Q: What surface of the target does this binder cover?

A: The nanobody covers a patch of helix, strands and loops on ClpS, the ATP-dependent Clp protease adapter protein from Chloroflexota. Every structure and binding outcome here is computed, not measured.

Q: Here is the target: MYQTRMSVAHDTDIEKEQATRQDEAIEPRWKVIAHDDPVTTMEFVVRIMVQVFKKPHVFAEAIMWQVHNEGLSVVDTLPKTEAERRVKIATMAARLEGFPFRFTLEPAD

And the starting nanobody: QLQLVESGGGLVQAGGSMRLSCAASRNIVRYSMGWHRQAPGKQRELVAKIGRSSIEYADSVKGRFTISRDNTKNTVYLQMNSLKVEDTAVYYCAAKDIISGKDYWGQGTQVTVSS

Predicted starting complex, target first:
Amino acid sequence: MYQTRMSVAHDTDIEKEQATRQDEAIEPRWKVIAHDDPVTTMEFVVRIMVQVFKKPHVFAEAIMWQVHNEGLSVVDTLPKTEAERRVKIATMAARLEGFPFRFTLEPAD
Amino acid sequence: QLQLVESGGGLVQAGGSMRLSCAASRNIVRYSMGWHRQAPGKQRELVAKIGRSSIEYADSVKGRFTISRDNTKNTVYLQMNSLKVEDTAVYYCAAKDIISGKDYWGQGTQVTVSS
């Protein structure tokens, strides 16, 4: 790891990058699950899947249809910290537009 | 894991009715549930399936069979009316876990329709 001060920003950057990789390597992966409700619009669901979960539009539409037809869908599988972060963002966006759209998390097998 | 137990099968005369039940060992909200059947010497075929807002029937049973689910009792039903000899089969309850993609099957219950 890096050992000296600001003239050694490279050491700090590498340590930060290693810590990030180490966290991702050991952090358990979790499934993000979206749940249907009678208020949230299909357009909003697609928009969240694209904007927050970075899905190509075709896949965002497929997720939206599965939520509608089956009542829920697995949106993504992510390290737990990242899953929680994206769920928080998506949930806040939903509440700002008056939607009760909600997510749950569970460990990937 | 999820266990499925069918009941309600037996012998019935053609034109009669029968109701099958499938009890699940845990909450079924996250599952797509269904019934399949297998007649002797034939491939297992879908009879009916039920998601949250979708129901599908095989063409051969439309208008005669009705699938329903009661998530509070963890139970799926198949109401079979106007039964025909060709409905004779072992009927299997099936579940697909929407989250894991795994399929689960019951042991099956025999339905025999006599003329």

Where do they meet?

A: The target offers Q66, H68, N69 and E70 on helix, K31, I33, L72, V74 and E106 on strands, and D36 and G71 in loops. All three binding loops of the nanobody, CDR1 to CDR3, take part. Numbering is sequential along each chain, without an antibody scheme. Each mutant is compared with its parent, the best design so far.

Q: What does R30Y do in CDR1?

A: It is expected to hurt. The binder's R30 forms a salt bridge with target E106, which neutral tyrosine cannot replace. The mutant has no reliable pose, so that explanation is an inference.

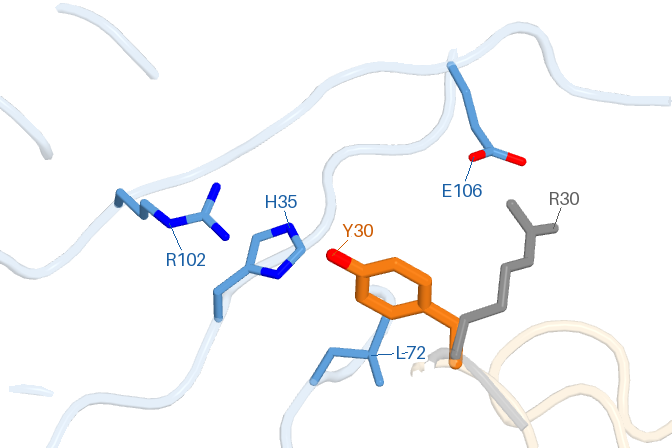
R30Y is overlaid on the parent's pose, with the old side chain gray, the new one orange, and target residues including L72 and E106 blue. Only one of the repeated predictions is pictured each time, with dashes for its possible hydrogen bonds; the discussion ignores those that don't recur across predictions.

Q: And S53Q, in CDR2?

A: This is also expected to hurt. The binder's S53 hydrogen-bonds to the backbones of target H68 and N69. Glutamine's placement is uncertain, but it may be too long to sit so near the target's main chain.

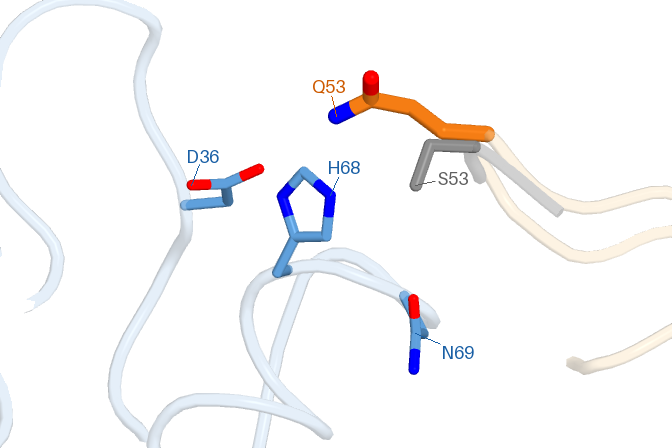
S53Q is overlaid on the parent's pose beside target H68 and N69.

Q: How does I98F fare in CDR3?

A: Phenylalanine is expected to hurt. The binder's I98 rests against target E70 and L72. A broad, rigid ring may fit there less well than a branched chain, though no dependable pose confirms it.

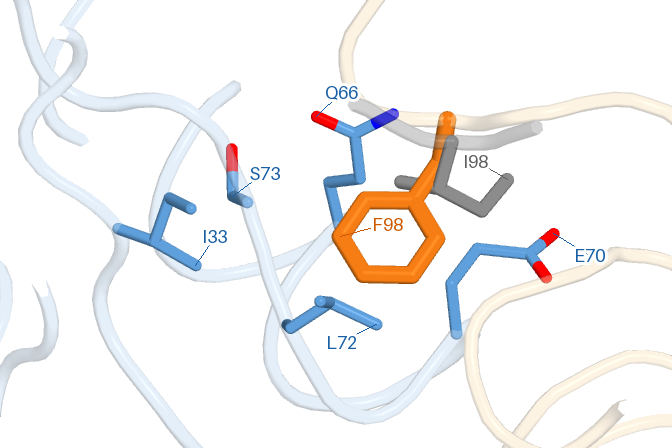
I98F is superimposed on the parent near target Q66, E70 and L72.

Q: What about R30L?

A: It is expected to hurt, and its contacts are unresolved. Leucine, like tyrosine, removes the positive charge facing target E106, suggesting that hydrophobic bulk is a poor substitute for the salt bridge.

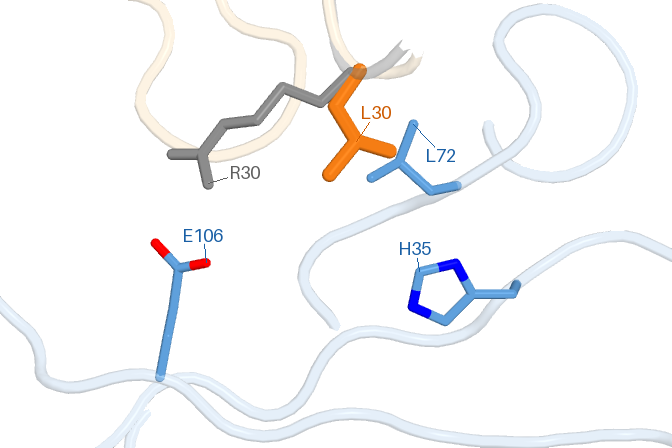
R30L is laid onto the parent's pose near target H35, L72 and E106.

Q: What happens with S100R in CDR3?

A: That mutation is expected to hurt. The binder's S100 only grazes target K31. Arginine could be repelled by that lysine or simply be too bulky, but the modelled complex is too uncertain to say.

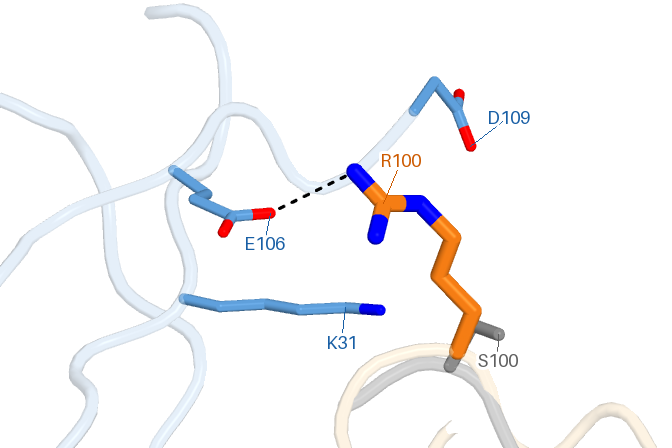
S100R appears with target K31, E106 and D109.

Q: And S54Y, in CDR2?

A: Tyrosine is expected to help, so this mutant becomes the parent. Serine hardly reaches target N69 and E70, whereas tyrosine lies against N69. Its ring probably covers helix surface that the small side chain leaves open.

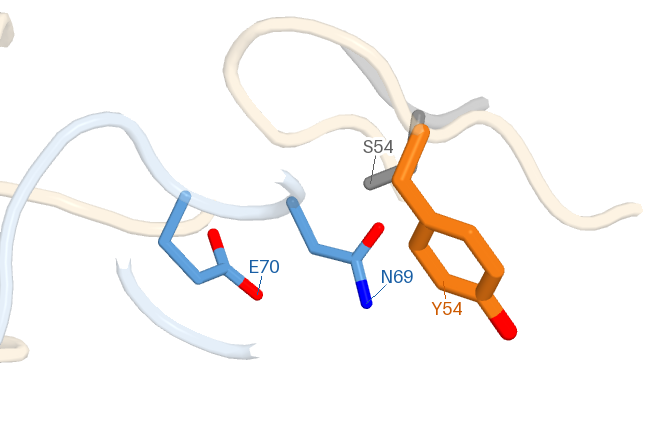
S54Y is shown beside target N69 and E70.

Q: What does S100F do on that parent?

A: It is expected to hurt badly. Serine's light touch on target K31 gives way to a mutant that cannot be placed with confidence. A large hydrophobic ring plausibly suits this charged neighbourhood poorly.

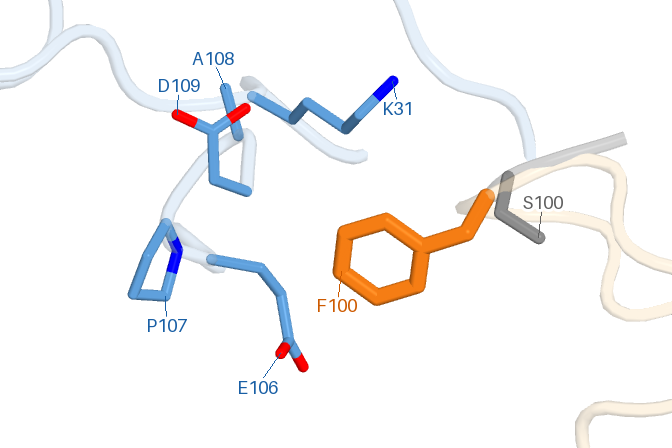
S100F is drawn with target K31, E106 and P107.

Q: How about R52L in CDR2?

A: Leucine is expected to hurt a great deal. In this parent, the binder's R52 lies along target D36, E70 and G71, forms a salt bridge with D36, and shares a backbone hydrogen bond with N69. The mutant's pose is unclear, but losing both reach and charge is a likely cause.

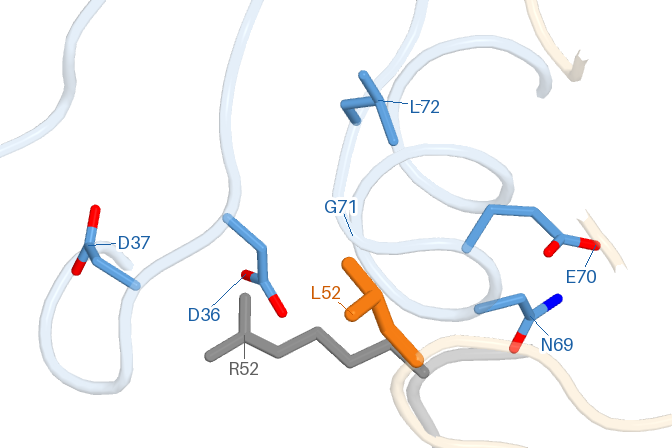
R52L is overlaid on the parent's pose near target D36, N69, E70 and G71.

Q: And I99V, in CDR3?

A: It is expected to make little difference, and the parent stays. The binder's I99 has a backbone hydrogen bond to target K31 and nestles against I33, L72, V74 and E106. Valine keeps the bond and touches K31, I33 and V74, apparently preserving enough hydrophobic contact. Elsewhere, binder R52 loses its salt bridge to target D36; the contacts don't explain why that carries no evident cost.

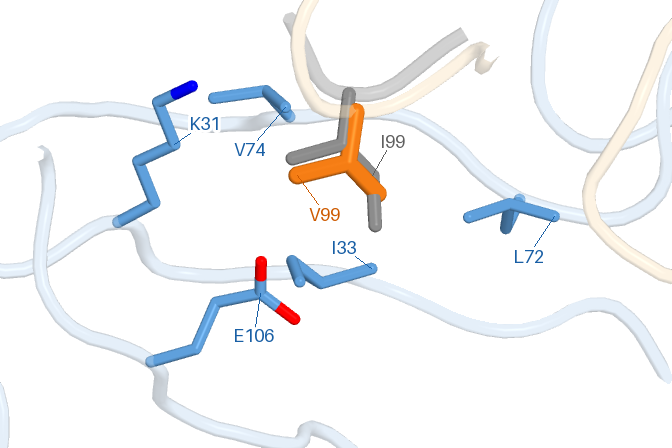
I99V is shown among target K31, I33, L72, V74 and E106.

Q: What does S100E do?

A: The expected effect is about neutral, so serine is kept. Where serine only brushes target K31, glutamate forms a salt bridge with it, but also sits near the negative target E106. The attraction and repulsion may cancel.

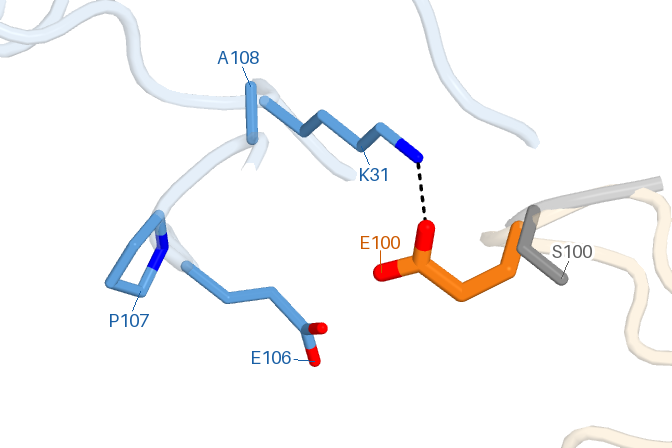
S100E appears with target K31 and E106.

Q: What about Y54R?

A: Arginine is expected to hurt. It removes the binder's ring from target N69, and no trustworthy pose shows what replaces that contact. A flat aromatic face may cover this spot better than a flexible, charged chain.

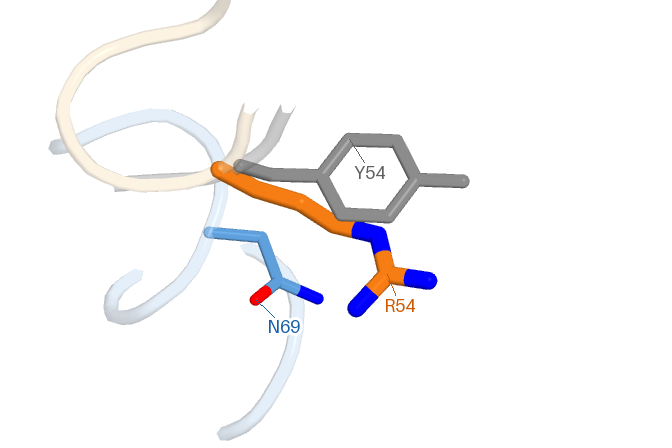
Y54R is drawn beside target N69.

Q: How does I98K fare?

A: It is expected to hurt severely. The binder's I98 contacts target Q66, E70 and L72 in this parent. Lysine's position is unresolved, but together with I98F, the result suggests a need for compact hydrophobic packing, despite the nearby acid.

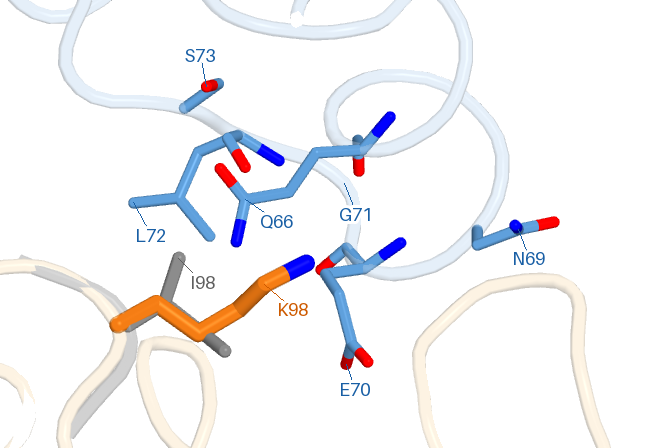
I98K is superimposed on the parent near target Q66, E70 and L72.

Q: And I99E?

A: Glutamate is expected to hurt greatly. The binder's I99 covers the hydrophobic target residues I33, L72 and V74, next to E106. Burying a negative charge beside another is probably costly, although the mutant has no reliable structure.

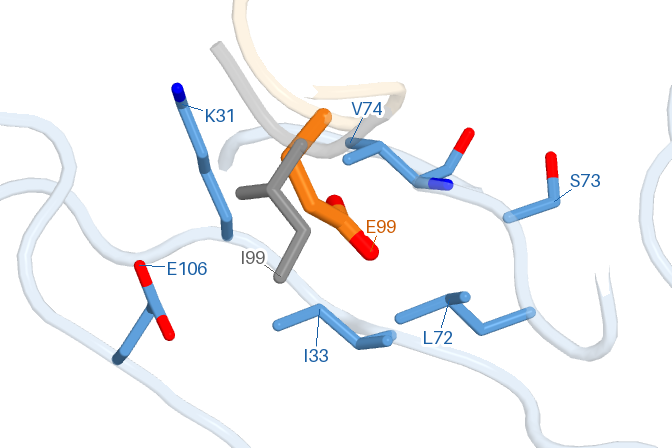
I99E is laid onto the parent's pose among target I33, L72, V74 and E106.

Q: What happens with R30H?

A: It is expected to hurt badly. Here the binder's R30 leans on target L72 as well as pairing with E106. Histidine cannot be placed confidently, but being shorter and mostly neutral, it probably loses the charge pair, as tyrosine and leucine would.

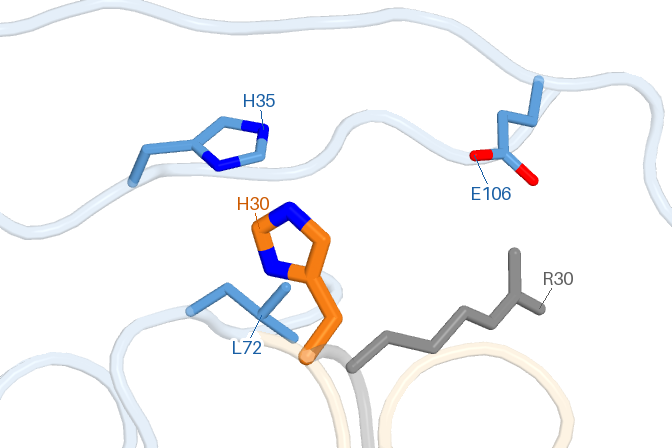
R30H is shown with target H35, L72 and E106.

Q: How about S32R in CDR1?

A: This mutation is expected to help, and it joins S54Y in the parent. Serine scarcely meets target E70, while arginine lies against it and forms a salt bridge. Its length and charge seem to turn a marginal contact into a useful one.

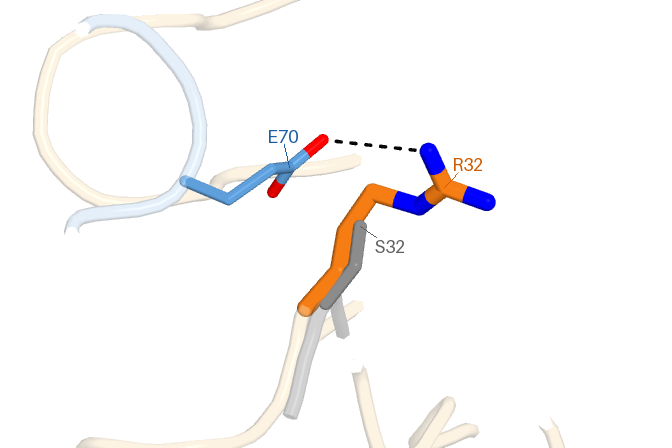
S32R appears beside target E70.

Q: What does R52K do?

A: Lysine is expected to help and is carried forward. Like arginine, it forms a salt bridge with target D36, bonds to the N69 backbone and rests on E70 and G71. Only the packing against D36 disappears, so the contacts don't explain the gain.

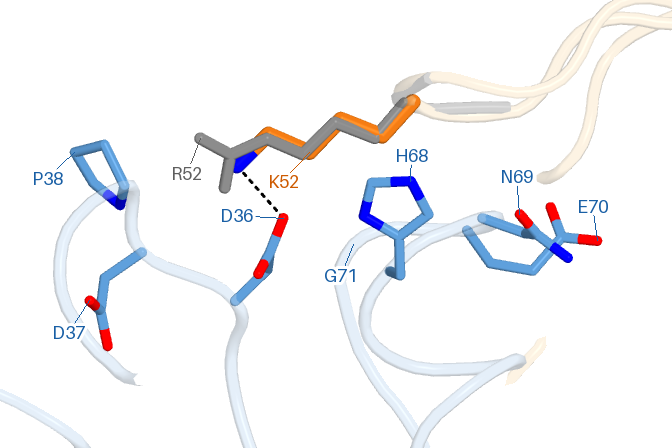
R52K is drawn with target D36, N69, E70 and G71.

Q: And K52Q?

A: Glutamine is expected to hurt, so lysine stays. The backbone bond to target N69 and the packing against E70 and G71 survive, but the D36 salt bridge goes, and binder S53 loses a hydrogen bond to target H68. Together with R52L, this suggests that positive charge matters here.

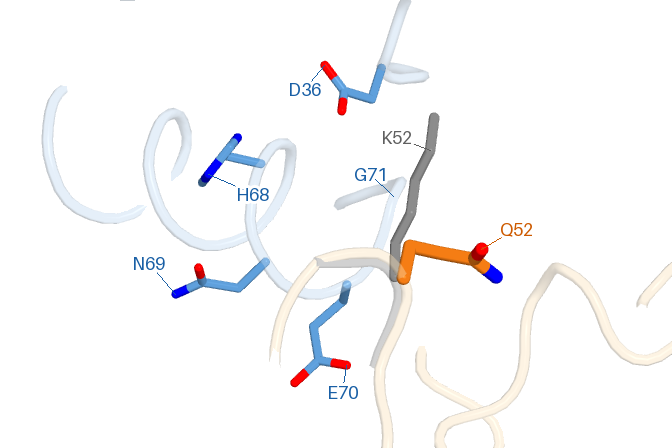
K52Q is shown with target D36, H68, N69, E70 and G71.

Q: Which design ranks best overall?

A: It is the S32R/R52K/S54Y mutant: QLQLVESGGGLVQAGGSMRLSCAASRNIVRYRMGWHRQAPGKQRELVAKIGKSYIEYADSVKGRFTISRDNTKNTVYLQMNSLKVEDTAVYYCAAKDIISGKDYWGQGTQVTVSS

Its predicted binding is far better than that of the starting nanobody, with moderate confidence in the modelled interface.

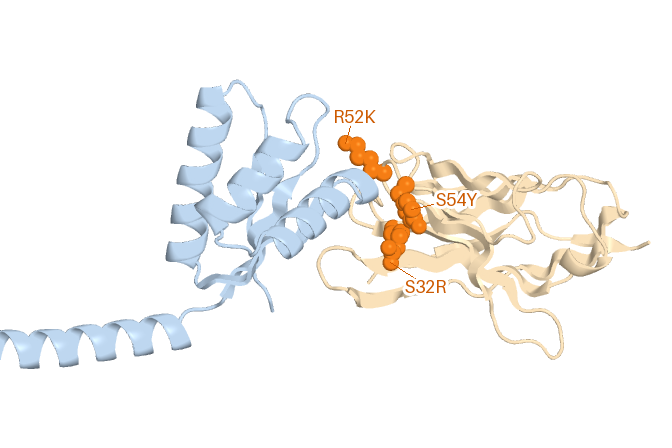
The whole complex shows the target in pale blue and the binder in pale orange, with the S32R/R52K/S54Y side chains as orange spheres.

Q: What does this target want from a binder?

A: The predictions favor positive side chains facing three target acids: binder R30 at E106, R32 at E70, and K52, in preference to arginine, at D36. Along the target's helix, they favor a small serine at binder position 53 for hydrogen bonds to target H68 and N69, and tyrosine at 54 to cover N69.

In CDR3, they favor branched hydrophobic residues: isoleucine at 98 against target E70 and L72, and isoleucine or valine at 99 over target I33 and V74. Binder position 100 accepts serine or glutamate.

The changes to avoid in the binder are removing the charge at 30 or 52, putting glutamine at 53, lysine or phenylalanine at 98, glutamate at 99, or phenylalanine at 100. Arginine is also disfavored at 100 and in place of Y54, so positive charge appears useful only where it can pair with an acid without displacing hydrophobic packing or approaching a like charge.